Scientist: The target is a DUF503 domain-containing protein from Synergistota, and the binder is a 65-residue minibinder.

Target sequence: MPFWIGVAKCSLRLPYAGSLKERRHIVRSIVDGVRIRFSLSCSDLGPADKWQDAELGFAGAGSSPSELEERLRNLESFLARKEGEGEFETVRFDWEVFAYGDL

Starting binder: GVSFDYKPITGEMTLDELLEELAFVYAQYQQGLERAQSEEEKEEVRRVFEQVAEEFLEQIEKKAQ

Where do they meet?

Colleague: Mostly on the target's beta strands. All structures and binding outcomes here are computed predictions, with nothing measured experimentally. The binder's first helix crosses target V7, L45 and G57 through G60, reaching a charged patch at K9, R92 and D94. Its second helix covers target F3, I5, F98 and Y100. Each candidate edits the best binder so far, which we call the reference.

Scientist: What happens with Y26R and Q31H together?

Colleague: Predicted binding is greatly reduced. Both sit in the first helix, where Y26 lies against target V7, A8, K9 and E96, and Q31 only grazes K9. The candidate has no reliable placement, so its new contacts are unknown. Losing the aromatic ring is a plausible cause, but this pair cannot separate the edits.

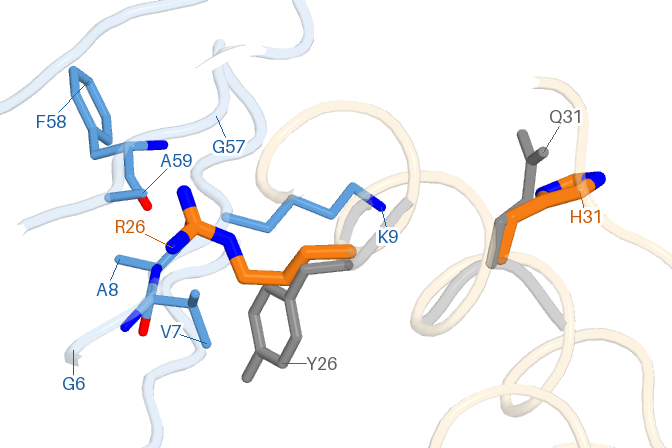
Y26R and Q31H are overlaid on the reference pose near target V7, A8 and K9, with old side chains gray, new ones orange and target residues blue. The close-ups each come from a single predicted structure, whose polar contacts are dashed; the text counts only contacts that most of the models share.

Scientist: How about E20W with Q31W?

Colleague: That candidate underperforms in silico. Both original residues are peripheral, with E20 brushing target R35 and S41 through S43. Two bulky tryptophans may be hard to accommodate along these polar margins, though without a trustworthy bound structure neither can be singled out.

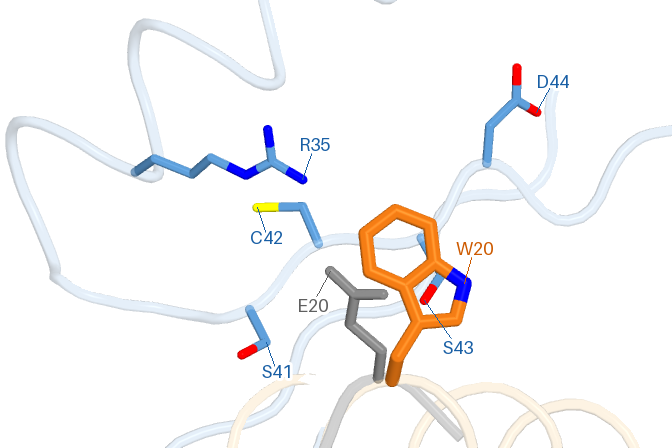
E20W is shown with target R35, S41, C42 and S43.

Scientist: And F24S with A27M?

Colleague: The pair is predicted to diminish binding. In the reference, both first-helix residues touch target L45, and A27 also meets target K9. Serine could leave that leucine less covered, or methionine could crowd it. The candidate's position is too uncertain to tell.

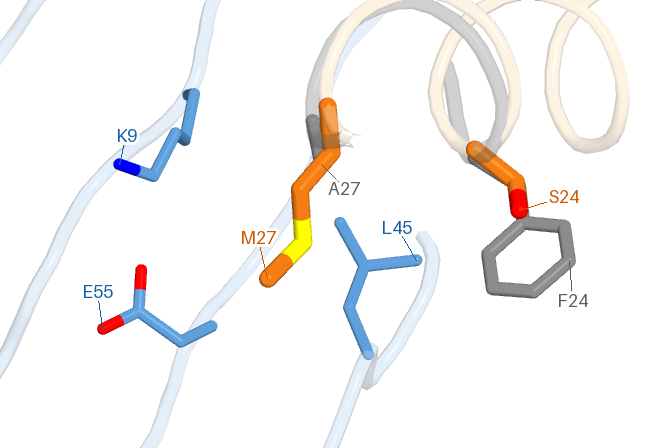
F24S and A27M appear beside target K9, L45 and E55.

Scientist: What does L19R do?

Colleague: It underperforms badly in silico. Binder L19 rests on target A59 and G60, whose tiny side groups leave a flat surface for leucine to cover. No dependable complex emerges with arginine, perhaps because burying a charge there is costly.

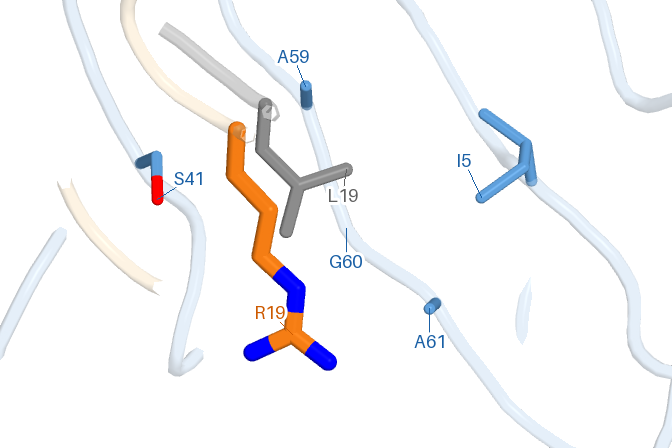
L19R is drawn with target A59, G60 and A61.

Scientist: What about F24R?

Colleague: Predicted binding is essentially unchanged, so the starting design remains the reference. Arginine contacts target L45 just as phenylalanine does. Its hydrocarbon stem can presumably stand in for the ring, suggesting that this position need not be aromatic.

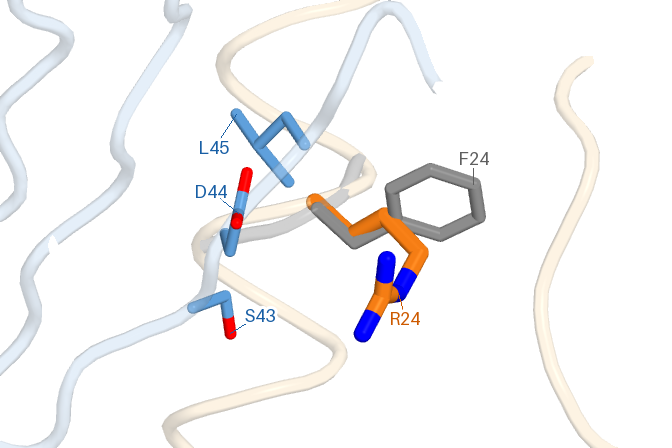
F24R is shown near target S43, D44 and L45.

Scientist: How does L19T fare?

Colleague: Predicted binding is reduced, though less severely than with arginine, and the binder again lacks a clear placement. Threonine is shorter and more polar than leucine, and less suited to a helix. Both results suggest that target A59 and G60 favor a nonpolar partner with leucine's reach.

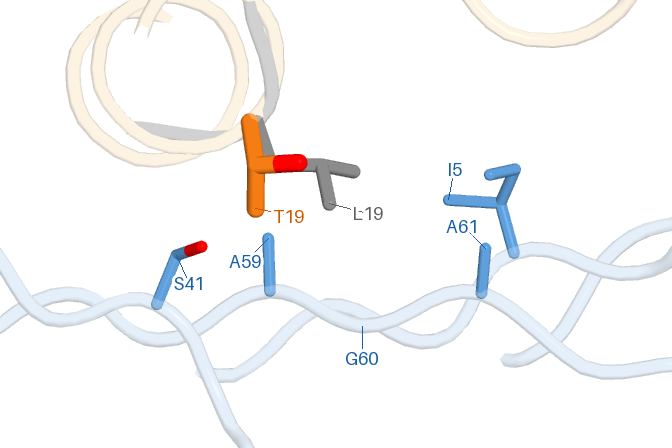
L19T is overlaid on the reference pose beside target A59, G60 and A61.

Scientist: In the second helix, what comes of E54R?

Colleague: It is predicted to boost binding, and becomes the reference. Glutamate hardly reaches target Y100 and L103, whereas arginine lies against L103 and hydrogen-bonds to its backbone. Arginine can donate hydrogen bonds to a backbone oxygen, which a charged glutamate cannot, and that probably helps it hold the very end of the target chain.

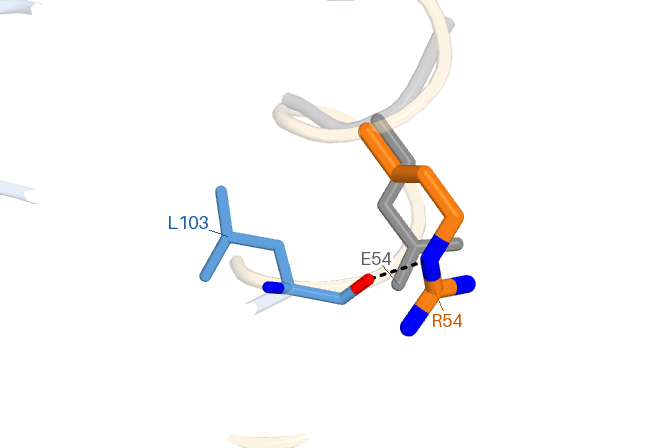
E54R appears with target L103.

Scientist: With R54 carried forward, what does A23R do?

Colleague: Predicted binding falls sharply. Binder A23, in the first helix, sits directly against target G57 and F58. Alanine's methyl group lets a helix approach a strand closely, and arginine likely cannot fit that gap, although there is no credible bound arrangement to inspect.

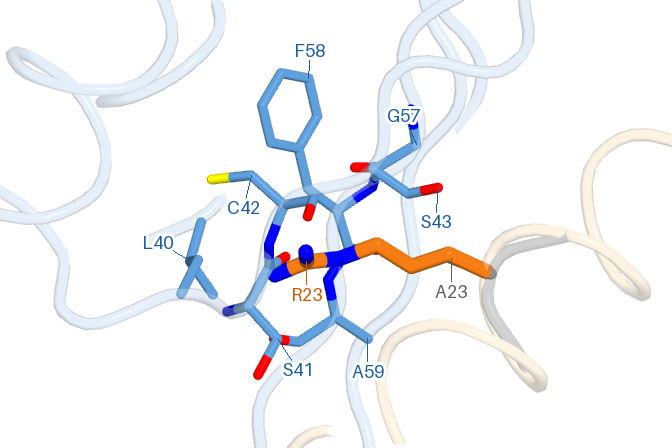
A23R is overlaid on the reference pose near target S43, G57, F58 and A59.

Scientist: And Y26N combined with E61G?

Colleague: This candidate underperforms by a wide margin in silico and cannot be placed with confidence. In the current reference, Y26 spans target V7 through K9 and D94 through E96, with a hydrogen bond to the W95 backbone. Binder E61 touches target F3 and hydrogen-bonds to target Y100. Asparagine offers much less surface than tyrosine, while glycine removes a side chain and can loosen the second helix. Either or both could be responsible.

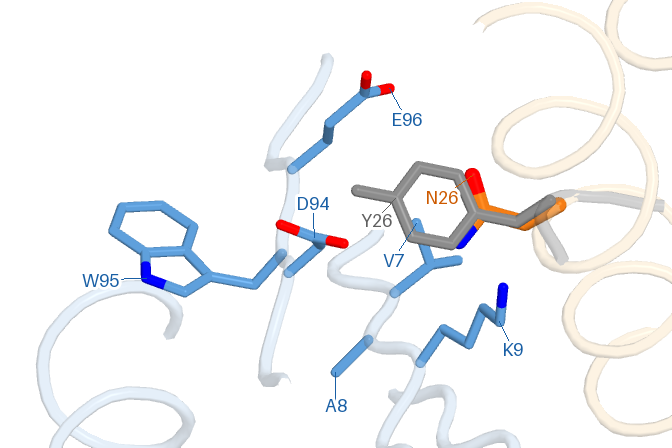
Y26N is shown among target V7, K9, W95 and E96.

Scientist: What about Y26R alone?

Colleague: Predicted binding is greatly reduced, so this edit is damaging without Q31H. The new contacts cannot be read reliably, but arginine would replace a broad ring over target V7 and A8 with a flexible chain, and bring positive charge near target K9.

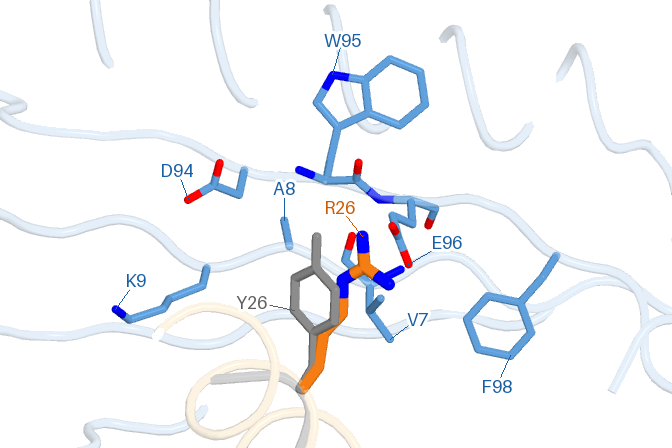
Y26R is overlaid on the reference pose with target V7, K9, W95 and E96.

Scientist: And Y26F?

Colleague: It underperforms in silico, though less than Y26R. Phenylalanine keeps most of the ring's contacts, but loses the one with target D94 and the hydrogen bond to the target W95 backbone. Elsewhere, binder R54 loses its packing against target L103. I infer that the ring helps seat the helix and the hydroxyl adds to the fit.

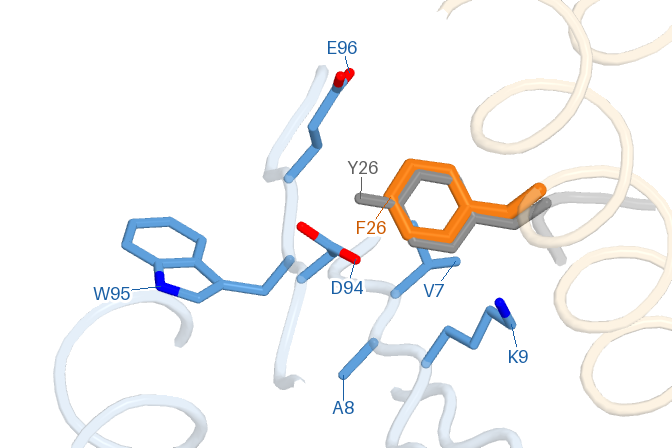
Y26F is drawn beside target V7, K9, D94 and W95.

Scientist: What is the effect of E12D?

Colleague: Predicted binding stays about level, and the edit is not kept. This binder loop position has no persistent target contact with either acidic side chain. A contact between binder E50 and target L103 disappears, apparently at little cost.

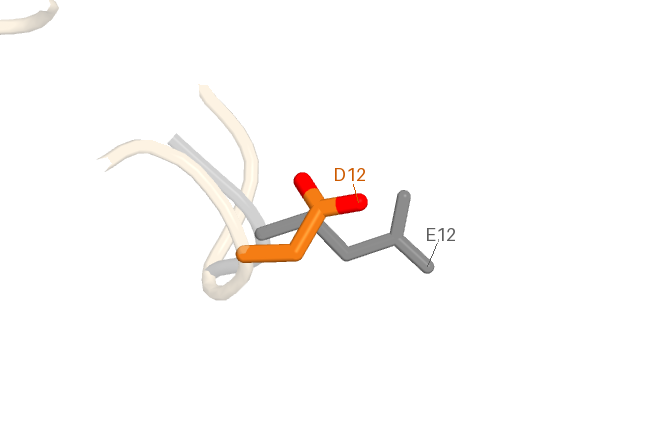
E12D is shown with no target residue close enough to draw.

Scientist: How does A27V compare?

Colleague: It outperforms the reference in silico and replaces it. At this stage alanine contacts only target K9, while valine reaches both K9 and L45. Its two extra methyl groups seem to fill space between the lysine's stem and the leucine. The earlier methionine came with F24S, so it sets no firm size limit here.

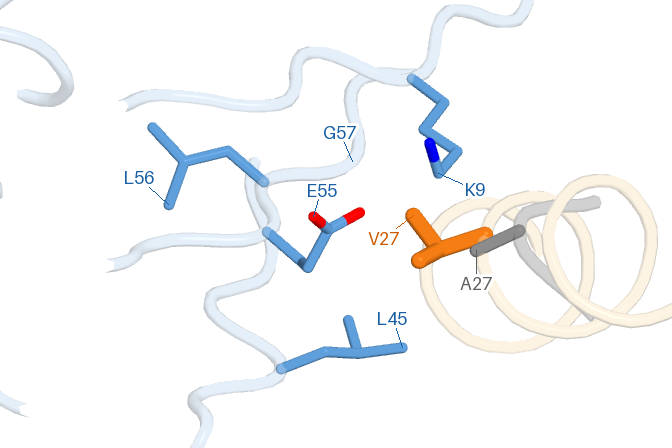
A27V appears with target K9, L45 and E55.

Scientist: What happens with F24K on that background?

Colleague: Predicted binding is improved, and K24 is carried forward. Lysine keeps the contact with target L45, while binder E20 stops resting against target S43. These contacts do not explain the gain. Arginine also reaches L45 without any benefit, though on an earlier reference, so positive charge alone is not an established explanation.

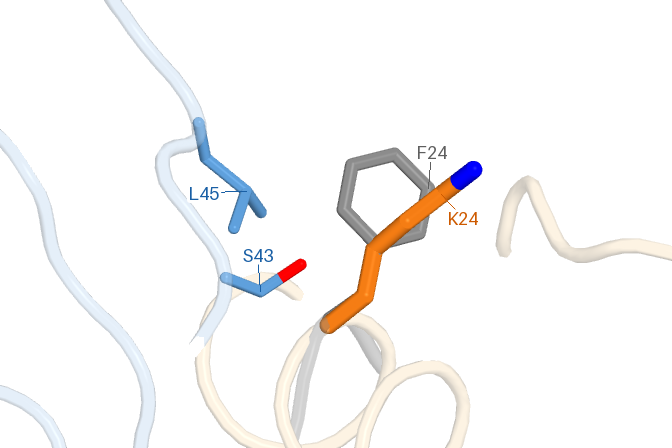
F24K is shown beside target S43 and L45.

Scientist: What about E34D together with A64L?

Colleague: They are predicted to boost binding, and both join the reference. In the first helix, E34 forms salt bridges with target K9 and R92 but lies near the negatively charged target D94. The shorter aspartate keeps only the R92 bridge and avoids that close like charge. In the second helix, leucine reaches target F3, where alanine makes no lasting contact. Binder E20 also gains a salt bridge to target R35, and binder E61 a hydrogen bond to target Y100. Less repulsion and more nonpolar coverage could both help, but neither edit is isolated.

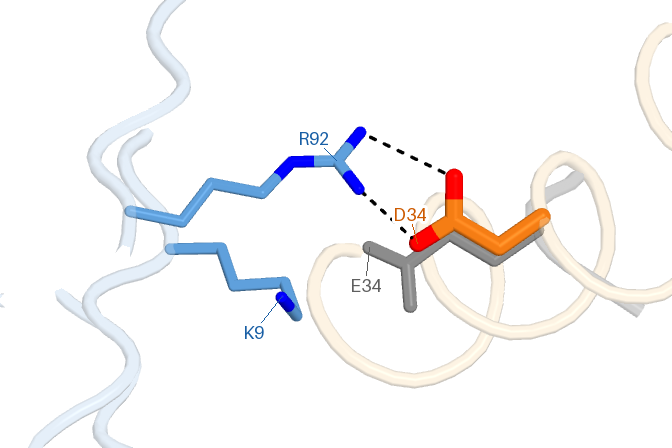
E34D is drawn with target K9 and R92.

Scientist: And E20A with F49W?

Colleague: This candidate outperforms in silico and becomes the reference. Alanine gives up the salt bridge to target R35 and only skims target S41 through S43. In the second helix, tryptophan meets target F98, whereas phenylalanine has no consistent target contact. The larger ring may outweigh the lost bridge, or alanine may stabilize the first helix. The credit belongs to the pair.

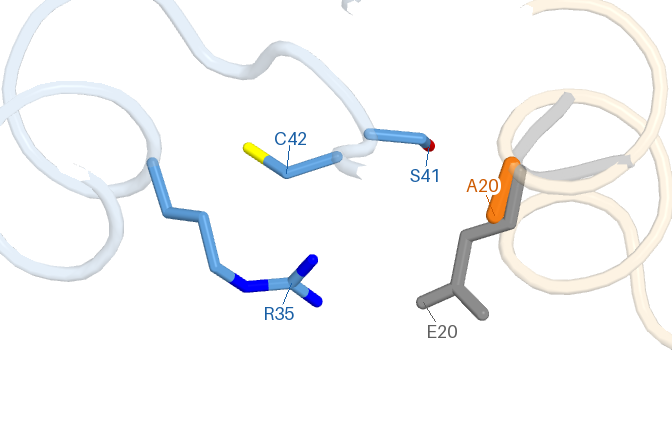
E20A appears near target R35, S41 and C42.

Scientist: What does A23W do?

Colleague: It is predicted to diminish binding severely, leaving no convincing docked structure. Tryptophan and arginine differ chemically, but both are far larger than alanine. That points to a lack of room against target G57 and F58.

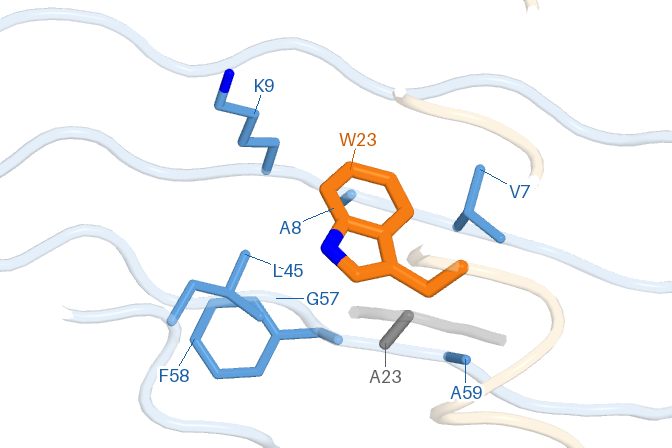
A23W is shown with target V7, L45, G57 and F58.

Scientist: How about L57M?

Colleague: Predicted binding is about the same, so leucine stays. From the second helix, L57 contacts target F3, I5, F98 and Y100. Methionine keeps the latter three and trades F3 for L103. This hydrophobic patch appears to accept either similarly sized side chain.

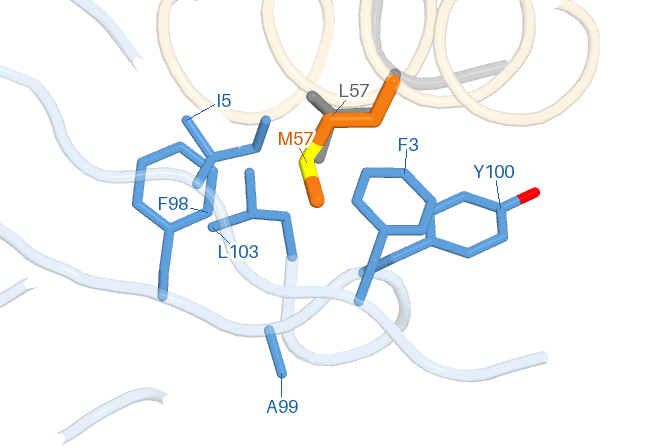
L57M is drawn among target F3, I5, F98, Y100 and L103.

Scientist: Which candidate ranks highest overall?

Colleague: The one carrying E20A, F24K, A27V, E34D, F49W, E54R and A64L. It far outperforms the starting design in silico, and its interface is predicted with confidence.

Its sequence: GVSFDYKPITGEMTLDELLAELAKVYVQYQQGLDRAQSEEEKEEVRRVWEQVAREFLEQIEKKLQ

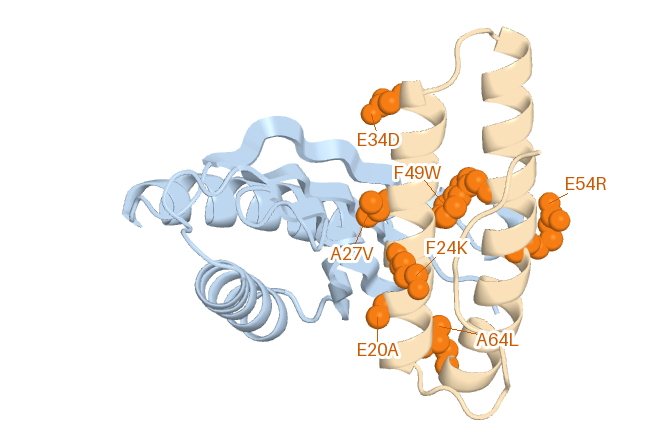
The whole final complex shows the target in pale blue and the binder in pale orange, with side chains that differ from the start as orange spheres.

Scientist: So what does this target want from a binder?

Colleague: The predictions favor a first helix that lies close to the strands, with leucine at 19 over target A59 and G60, a small alanine at 23 against target G57 and F58, and tyrosine at 26 across target V7 through K9, W95 and E96. Tyrosine is preferred to phenylalanine, although its backbone hydrogen bond is absent from the final model. Beside these, valine at 27 and lysine at 24 cover target L45, and aspartate at 34 pairs with target R92.

On the second helix, they favor leucine or methionine at 57 in the target's hydrophobic patch, and arginine at 54 reaching the backbone of target L103. Binder I60 and L64 cover target F3, binder W49 meets target F98, and binder E61 hydrogen-bonds to target Y100. Support for A20, D34, W49 and L64 in the binder comes only from paired edits.

The predictions argue against bulk at binder position 23, a charged or short polar side chain at 19, and losing the aromatic ring at 26. They favor keeping those three in place while adding contacts around them.